Target: type-4 uracil-DNA glycosylase from Ferrovum, possibly a single domain of it: MHTQEACWRELGLWPLWIPRANPLPALPETLSPARKEGESRSIPTPPPVLPDLPVTGDLRQQVASCTRCALHEQRKQAVFGLIHPGSPWMFIGEGPGAEEDARGLPFVGPAGRVLDAMLTALGLERGPQVSIANVVKCRPPHNRTPSDPECATCLPFLRQQIAQVQPRILVLLGKVAARTLLDTPLSMAQLRSTTHLFEGIPTVVTWHPAYLLRTPAEKAGTWADLCGARRLLTEPAQSGSHPQTTPE

Starting minibinder: QSVGDYTEEELALAVARVLVRDRRVRDFLRRTRRSGVERLRMTIIPEDEPGRFDVVLLADNGEHAFVDVPLN

A model of the two together, with the target as the first chain:
Amino acid sequence: MHTQEACWRELGLWPLWIPRANPLPALPETLSPARKEGESRSIPTPPPVLPDLPVTGDLRQQVASCTRCALHEQRKQAVFGLIHPGSPWMFIGEGPGAEEDARGLPFVGPAGRVLDAMLTALGLERGPQVSIANVVKCRPPHNRTPSDPECATCLPFLRQQIAQVQPRILVLLGKVAARTLLDTPLSMAQLRSTTHLFEGIPTVVTWHPAYLLRTPAEKAGTWADLCGARRLLTEPAQSGSHPQTTPE
Amino acid sequence: QSVGDYTEEELALAVARVLVRDRRVRDFLRRTRRSGVERLRMTIIPEDEPGRFDVVLLADNGEHAFVDVPLN
Repeated sequence: MHTQEACWRELGLWPLWIPRANPLPALPETLSPARKEGESRSIPTPPPVLPDLPVTGDLRQQVASCTRCALHEQRKQAVFGLIHPGSPWMFIGEGPGAEEDARGLPFVGPAGRVLDAMLTALGLERGPQVSIANVVKCRPPHNRTPSDPECATCLPFLRQQIAQVQPRILVLLGKVAARTLLDTPLSMAQLRSTTHLFEGIPTVVTWHPAYLLRTPAEKAGTWADLCGARRLLTEPAQSGSHPQTTPE
Repeated sequence: QSVGDYTEEELALAVARVLVRDRRVRDFLRRTRRSGVERLRMTIIPEDEPGRFDVVLLADNGEHAFVDVPLN
């Protein structure tokens, strides 16, 4: 018997509604990025593509072989992300940890279990509804925070991924993602207090799941932030149009 | 008794008994019934600390609650 079903019965709401998802994380995607031995410290690949075309395959290879910043030197592999063109949700984290580096998948460590629990709570799972990527694709040594130059060097990959997905809502997980995409000195409290726009996409900032592992008191606020993001996705569009903004 | 010894059913009942007394849960349920909400979602998430659970509630109209549940 599901734990949730027993709780609904005790609350007197059975059989009004039963979520089917187990709060534990689903199995990882089966797609693995290609990992090439003989990685080079050479200049980044110059792929001058003017895209009317889908470039997910080319972009994946560019990330897998990238040597643009020093982070590639100690990675086991680059972590491209889970990119589903057309997914309405896109979640942006900071960068790979040890488990992500080893497996080539985003958010598969302890923070990933927190993220998966939040997805389940929203009625979501990894797949066509949800894209997940990090600002940096390579694990920093000892899991340190990536530097601003490292984030800036890697950001063009993320911008292309966002353009391929065209999500209806972006969720920025933590200060690194928020500062990199929104280019702002605002505190997390200020960033979380309002809805932003990134290239015309409604954007919500909340805490990184790894921070929630250390700071459980912020879980309730994080849940409220995610519920706010869901409301933006489900509200009727305002009259007029989304503002057109240049990426910064 | 440690929470690790509970069966899933025993755990669910223990969590539910805390939830029925919690003002935030009762207020959430009251708000959802009065607004004619058709769908409710509840998710129970084990914390790293044994015996603690996060319970997240969501209604299709955007009503929500978060309740930290300690089981002694």

All structures and effects below are computed, not measured, and real binding may differ.

## Variant 1

From what the model says, E38->K with I45->V likely diminishes binding. Binder E38 is a loop residue with no steady target contact, while I45, on strand 1, rests against target A117. Valine is a carbon shorter and may reach A117 less well, but the modelled complex is too uncertain to confirm this. The starting design stays.

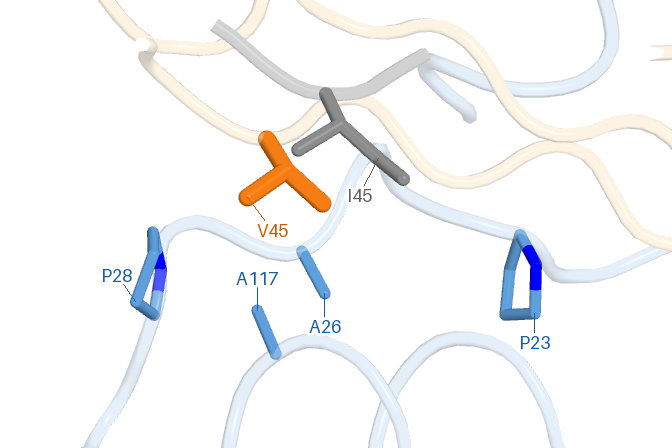
Binder I45->V with target P23, A26, P28 and A117, showing the old side chain in gray, the new in orange and target residues in blue. Each close-up shows one of several predicted models, with close polar atoms joined by dashes; some don't hold up in repeat predictions, and the text doesn't count them.

## Variant 2

Predicted binding with R39->V and L58->I worsens sharply. Binder R39, in a loop, only grazes target W17, whereas L58, on strand 2, lies against target L122, W223 and R230. Isoleucine branches closer to the backbone and may fit that surface poorly, though no reliable complex emerges to check this. Neither replacement is kept.

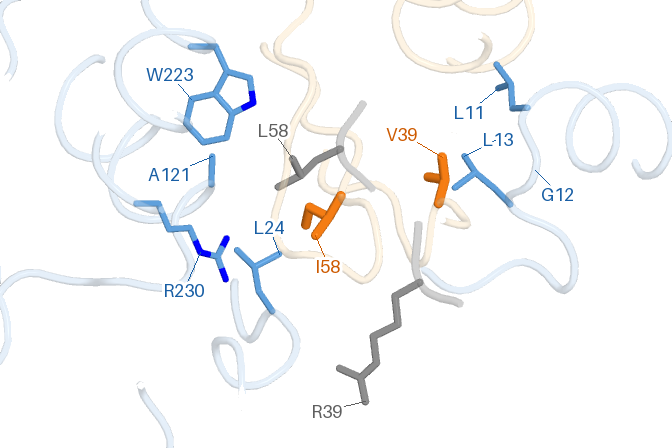
Binder L58->I and R39->V with target residues including L24, A121, W223 and R230.

## Variant 3

Entry L13->F, V56->F, D60->E — predicted effect: strongly favorable for binding. On binder strand 2, V56 touches target A121 and W223; F56 keeps both and adds M118. The larger ring plausibly fills this hydrophobic patch better, although the variant does not isolate it.

Binder position 13, on helix 1, goes from brushing target E10 to no steady contact, and loop position 60 still just grazes target R230. Binder T43 gains target T120, while binder M42 stops packing against target Q4. This becomes the best design so far.

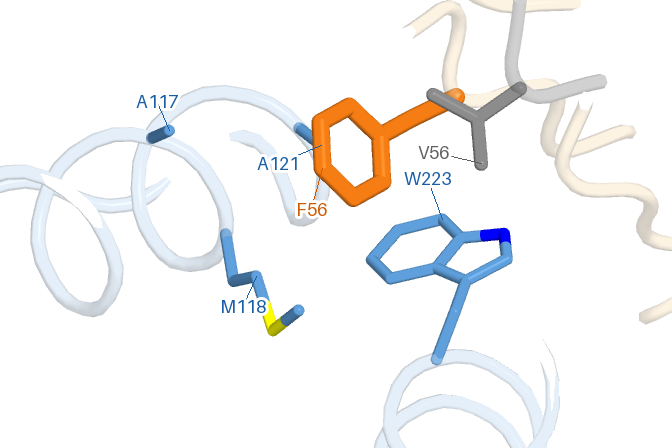
Binder V56->F with target A117, M118, A121 and W223.

## Variant 4

According to the model, R39->Q, T43->V and A65->V together likely diminish binding greatly. Binder Q39 removes a positive charge near target R20 and brushes W17. Binder V43 keeps threonine's contacts with target T120 and A121, and V65, on strand 3, keeps the backbone hydrogen bond to target W223. The binder shifts position, but these contacts do not explain the loss. The variant is dropped.

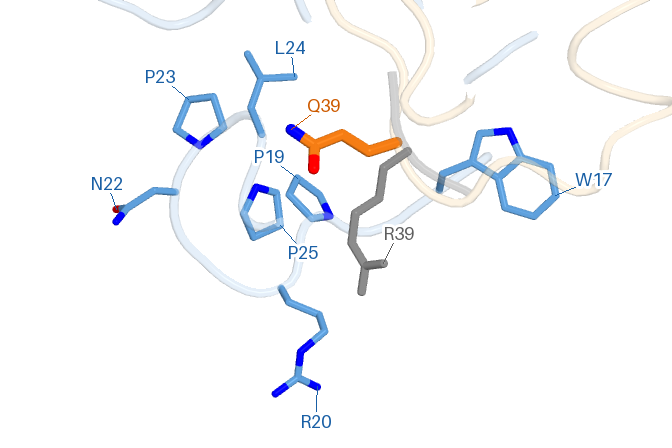
Binder R39->Q with target residues including W17, P19 and R20.

## Variant 5

Predicted binding with L19->A and L40->I improves. Binder position 19, on helix 1, has no steady target contact in either form. On strand 1, L40 leans on target W17 and forms a backbone-to-backbone hydrogen bond with target I18; I40 bonds to the W17 backbone instead.

The binder settles differently, bringing its F13 against target W8 and L11 and its E9 against target Q4. The gain may come from this reseating, and either replacement could be behind it. Both are carried forward.

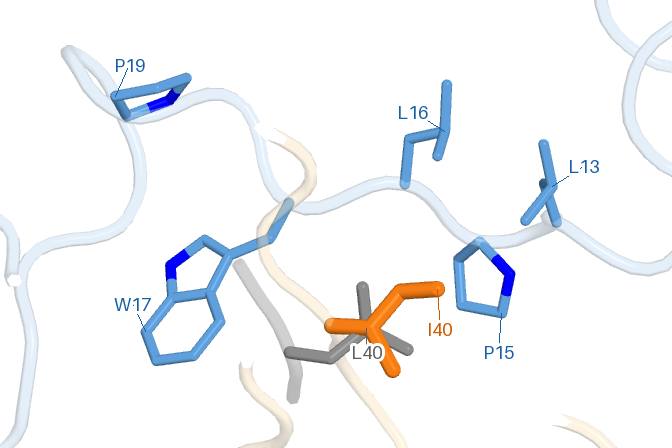
Binder L40->I with target L13, P15, L16, W17 and P19.

## Variant 6

Entry E38->R, R41->I, F66->S — predicted effect: strongly unfavorable for binding. Binder E38 only skims target P15, and R41, on strand 1, rests on target P19. Binder F66, on strand 3, covers target K219, A220 and W223, a surface that small, polar serine could hardly cover. That is a plausible cause, but the new complex is too uncertain to read. None is kept.

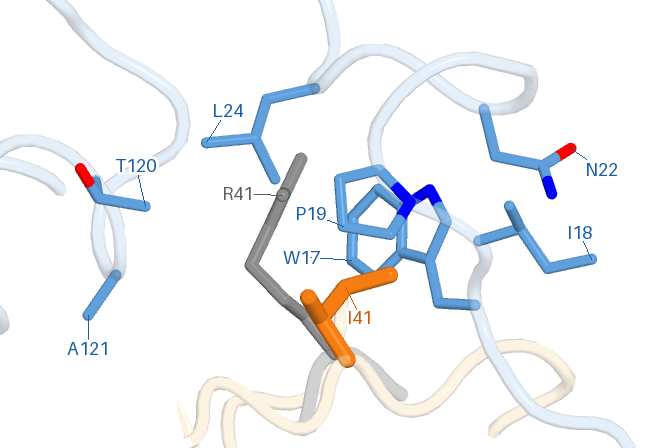
Binder R41->I, overlaid on the earlier design's pose, with target residues including W17, P19 and L24.

## Variant 7

The model suggests that F13->E, R17->L and A59->L likely diminish binding greatly. On binder helix 1, F13 lies against target C7, W8 and L11, and R17 against L11. Neither E13 nor L17 holds a steady contact, and position 59, on strand 2, has none before or after.

The binder moves: its E9 leaves target Q4, and its V20 and M42 leave target L13. A charged glutamate facing a hydrophobic patch may help unseat the helix. The variant is discarded.

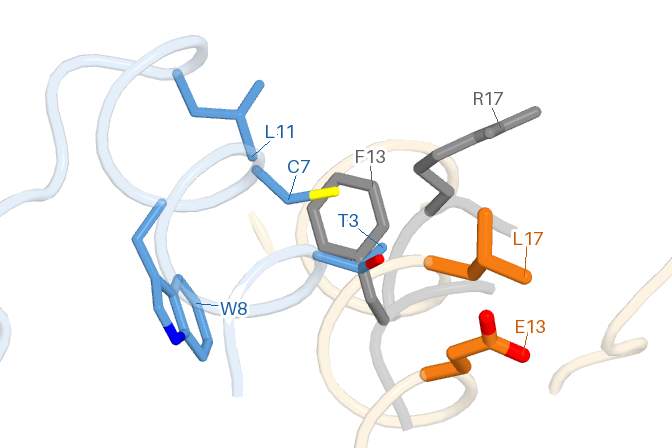
Binder F13->E and R17->L with target T3, C7, W8 and L11.

## Variant 8

Predicted binding with A12->P, E47->I and D54->E worsens sharply. Binder A12 touches target W8 from helix 1, which proline could distort. Binder D54, on strand 2, forms a salt bridge with target K219, which loop residue E47 also brushes. Isoleucine removes one nearby negative charge and glutamate moves the other outward. With no trustworthy complex, these remain possibilities, and the best design so far stands.

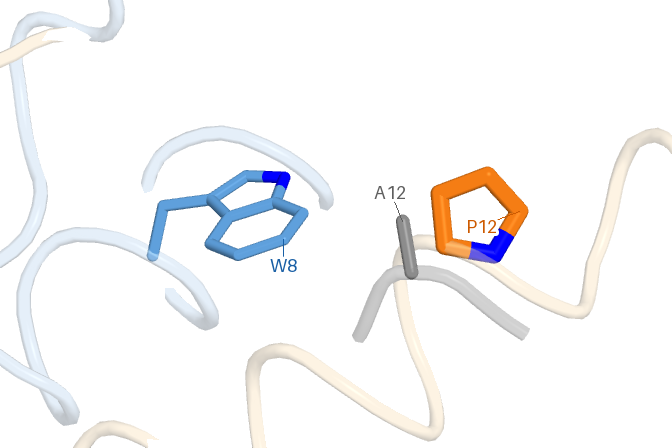
Binder A12->P, overlaid on the earlier design's pose, with target W8.

## Variant 9

Entry G4->E, N61->D — predicted effect: neutral for binding. Both binder positions are in loops and have no steady target contact before or after, so the added negative charges presumably find nothing to attract or repel. They are not retained.

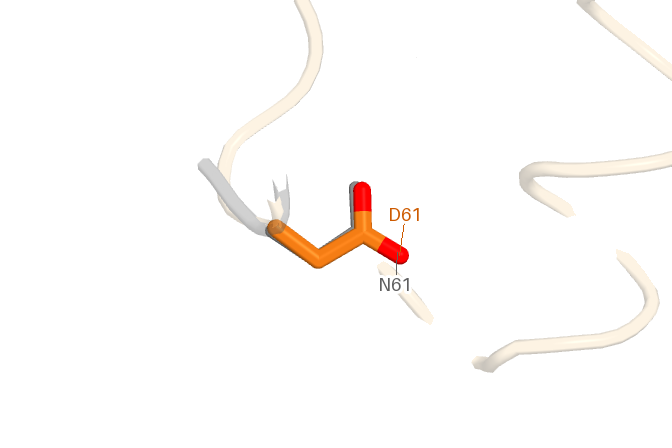
Binder N61->D, with no target residue near enough to be drawn.

## Variant 10

From what the model says, E9->D, R39->E and N61->D likely have no effect on binding. Binder D9 keeps the contact with target Q4, and D61 remains clear of the target. Binder R39 lies on target W17, whereas E39 only skims P15 and W17; meanwhile binder M42 gains target I18. Position 39 apparently does not require a positive charge. The best design so far is unchanged.

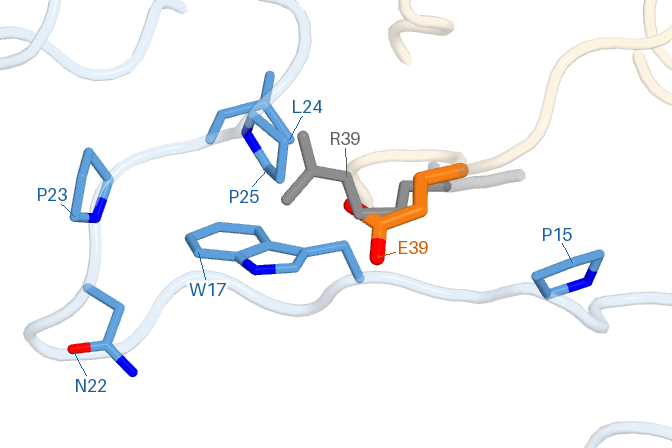
Binder R39->E with target residues including P15 and W17.

## Variant 11

Predicted binding with L29->F, R33->F and L58->Q worsens sharply. On binder helix 2, L29 meets target L13 and R33 grazes target L11 and G12, where two rings might cause crowding. Binder Q58 puts a polar amide where leucine lay against target W223 and R230. No dependable complex forms, and the variant is dropped. This is the second large loss involving L58, each time alongside other replacements.

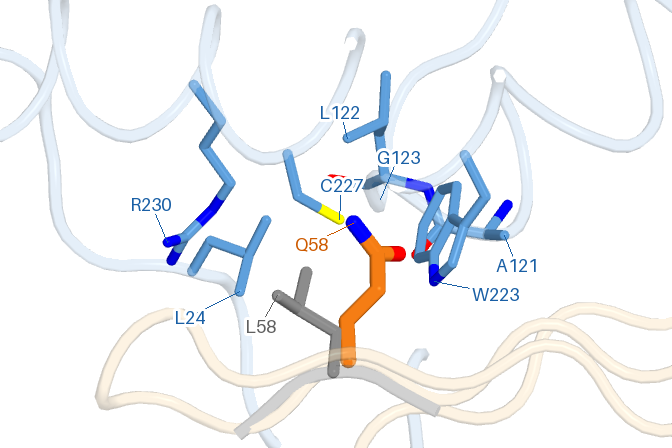
Binder L58->Q, overlaid on the earlier design's pose, with target residues including L122, W223, C227 and R230.

## Variant 12

Entry F13->A, E38->I, R39->L — predicted effect: strongly unfavorable for binding. Binder A13 lacks the ring that spans target C7, W8 and L11. The loop replacements alter a light touch on target P15 and a firmer one on W17. The new contacts cannot be read reliably, but together with variant 7 the result suggests that position 13 benefits from hydrophobic bulk. None is kept.

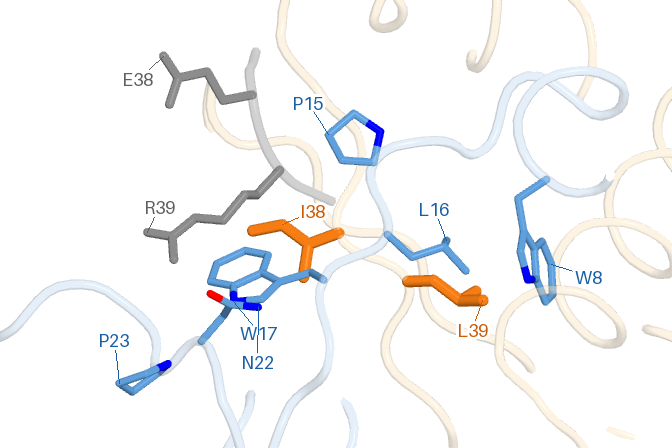
Binder R39->L and E38->I, overlaid on the earlier design's pose, with target residues including P15, L16 and W17.

## Variant 13

By the model's account, V20->R with I40->V likely has no effect on binding. Binder V20, on helix 1, nestles against target L11 and L13; R20 instead forms a hydrogen bond to the L11 backbone, perhaps an even trade. Binder V40 preserves the backbone pairing with target W17, which does not directly involve the side chain. The pair is not adopted.

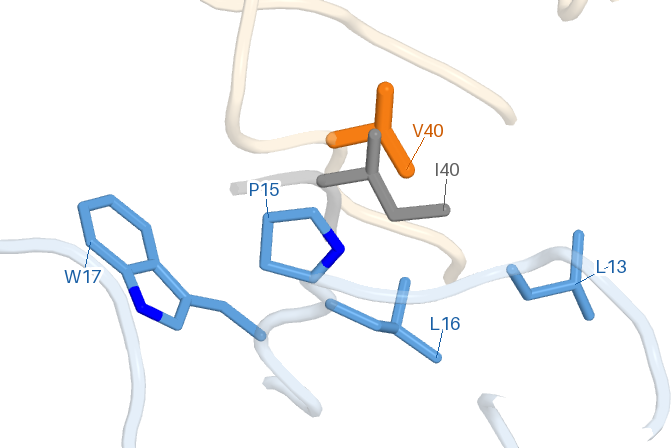
Binder I40->V with target L13, P15, L16 and W17.

## Variant 14

Predicted binding with E38->K and D54->E worsens sharply, leaving no reliable complex. Binder E38 merely brushes target P15, while D54 holds the salt bridge to target K219. Glutamate keeps the charge but adds a carbon, which may spoil the geometry. Both replacements have appeared in earlier losses, so neither can be singled out here. Both are discarded.

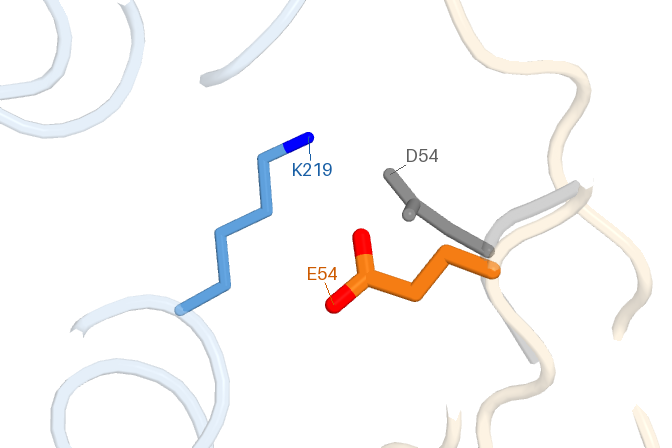
Binder D54->E, overlaid on the earlier design's pose, with target K219.

## Variant 15

Entry E38->K, L57->F, H64->P — predicted effect: favorable for binding. Binder K38 lightly touches target L16 as well as P15. Binder F57 keeps strand 2's backbone hydrogen bond to target W223, and P64, on strand 3, rests on target A224 and C227 as histidine did. Proline's compact, nonpolar ring may suit those small side chains.

Binder T32 gains target L16, and binder I40 now pairs with the L16 backbone and leans on W17. No single replacement can be credited, and all three are carried forward. Since K38 is tolerated here, suspicion in variants 1 and 14 shifts toward I45->V and D54->E.

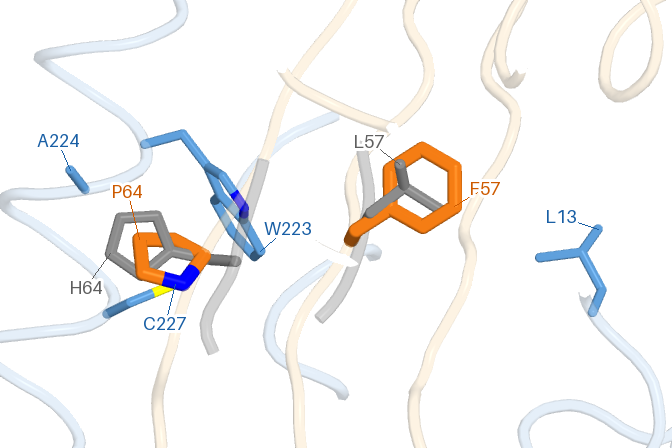
Binder H64->P and L57->F with target L13, W223, A224 and C227.

## Variant 16

From what the model says, E9->Q, V20->L and R33->N likely have no effect on binding. Binder position 9 trades its hydrogen bond with target Q4 for contact with W14, and position 20 moves from target L11 and L13 to W8. Binder N33 loses arginine's hydrogen bond to the target G12 backbone and its contact with L16.

As the binder shifts, its F13 leaves target C7 and L11, and its R17 leaves L11. The new tryptophan contacts may offset these losses. The variant is not adopted.

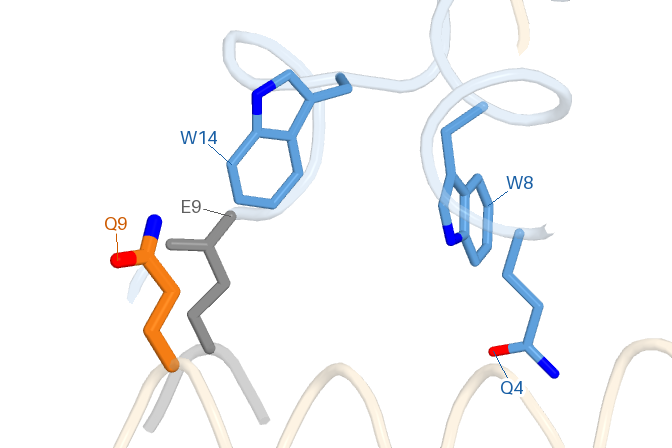
Binder E9->Q with target Q4, W8 and W14.

## What the predictions favor

The best design overall is variant 15, with a confidently modelled interface and much better predicted binding than the start. It carries L13->F, L19->A, E38->K, L40->I, V56->F, L57->F, D60->E and H64->P.

Final sequence: QSVGDYTEEELAFAVARVAVRDRRVRDFLRRTRRSGVKRIRMTIIPEDEPGRFDVFFLAENGEPAFVDVPLN

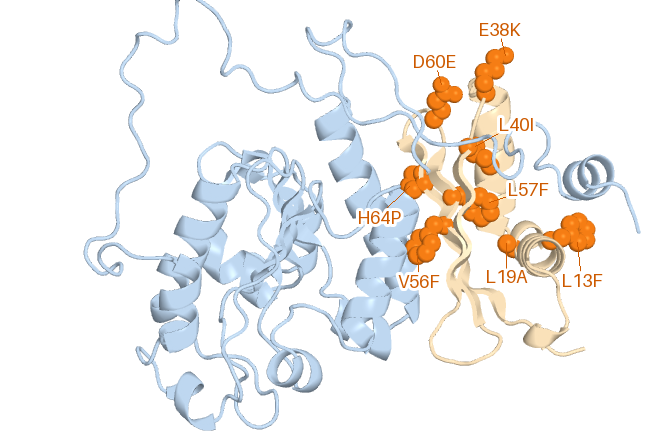
The final complex, with the target in pale blue, the binder in pale orange and side chains that differ from the start as orange spheres.

The predictions favor hydrophobic coverage of two target surfaces, though every variant combines replacements, so individual preferences are inferred. Around target W223, binder F56 and F66 supply aromatic rings, and positions 57 and 65 supply backbone hydrogen bonds. Nearby, binder I45 meets target A117, L58 meets C227 and R230, and the short acid D54 pairs with K219.

On the target's N-terminal stretch, the predictions favor a bulky hydrophobic residue at binder position 13 against C7, W8 and L11, and isoleucine or valine at binder position 40, whose backbone pairs with the L16–W17 segment. Binder positions 4, 9, 20 and 61 appear tolerant.

The changes to avoid are those accompanying predicted losses: small or charged residues at binder position 13, serine at 66, isoleucine or glutamine at 58, a shorter side chain at 45, a longer acid at 54, and proline within helix 1.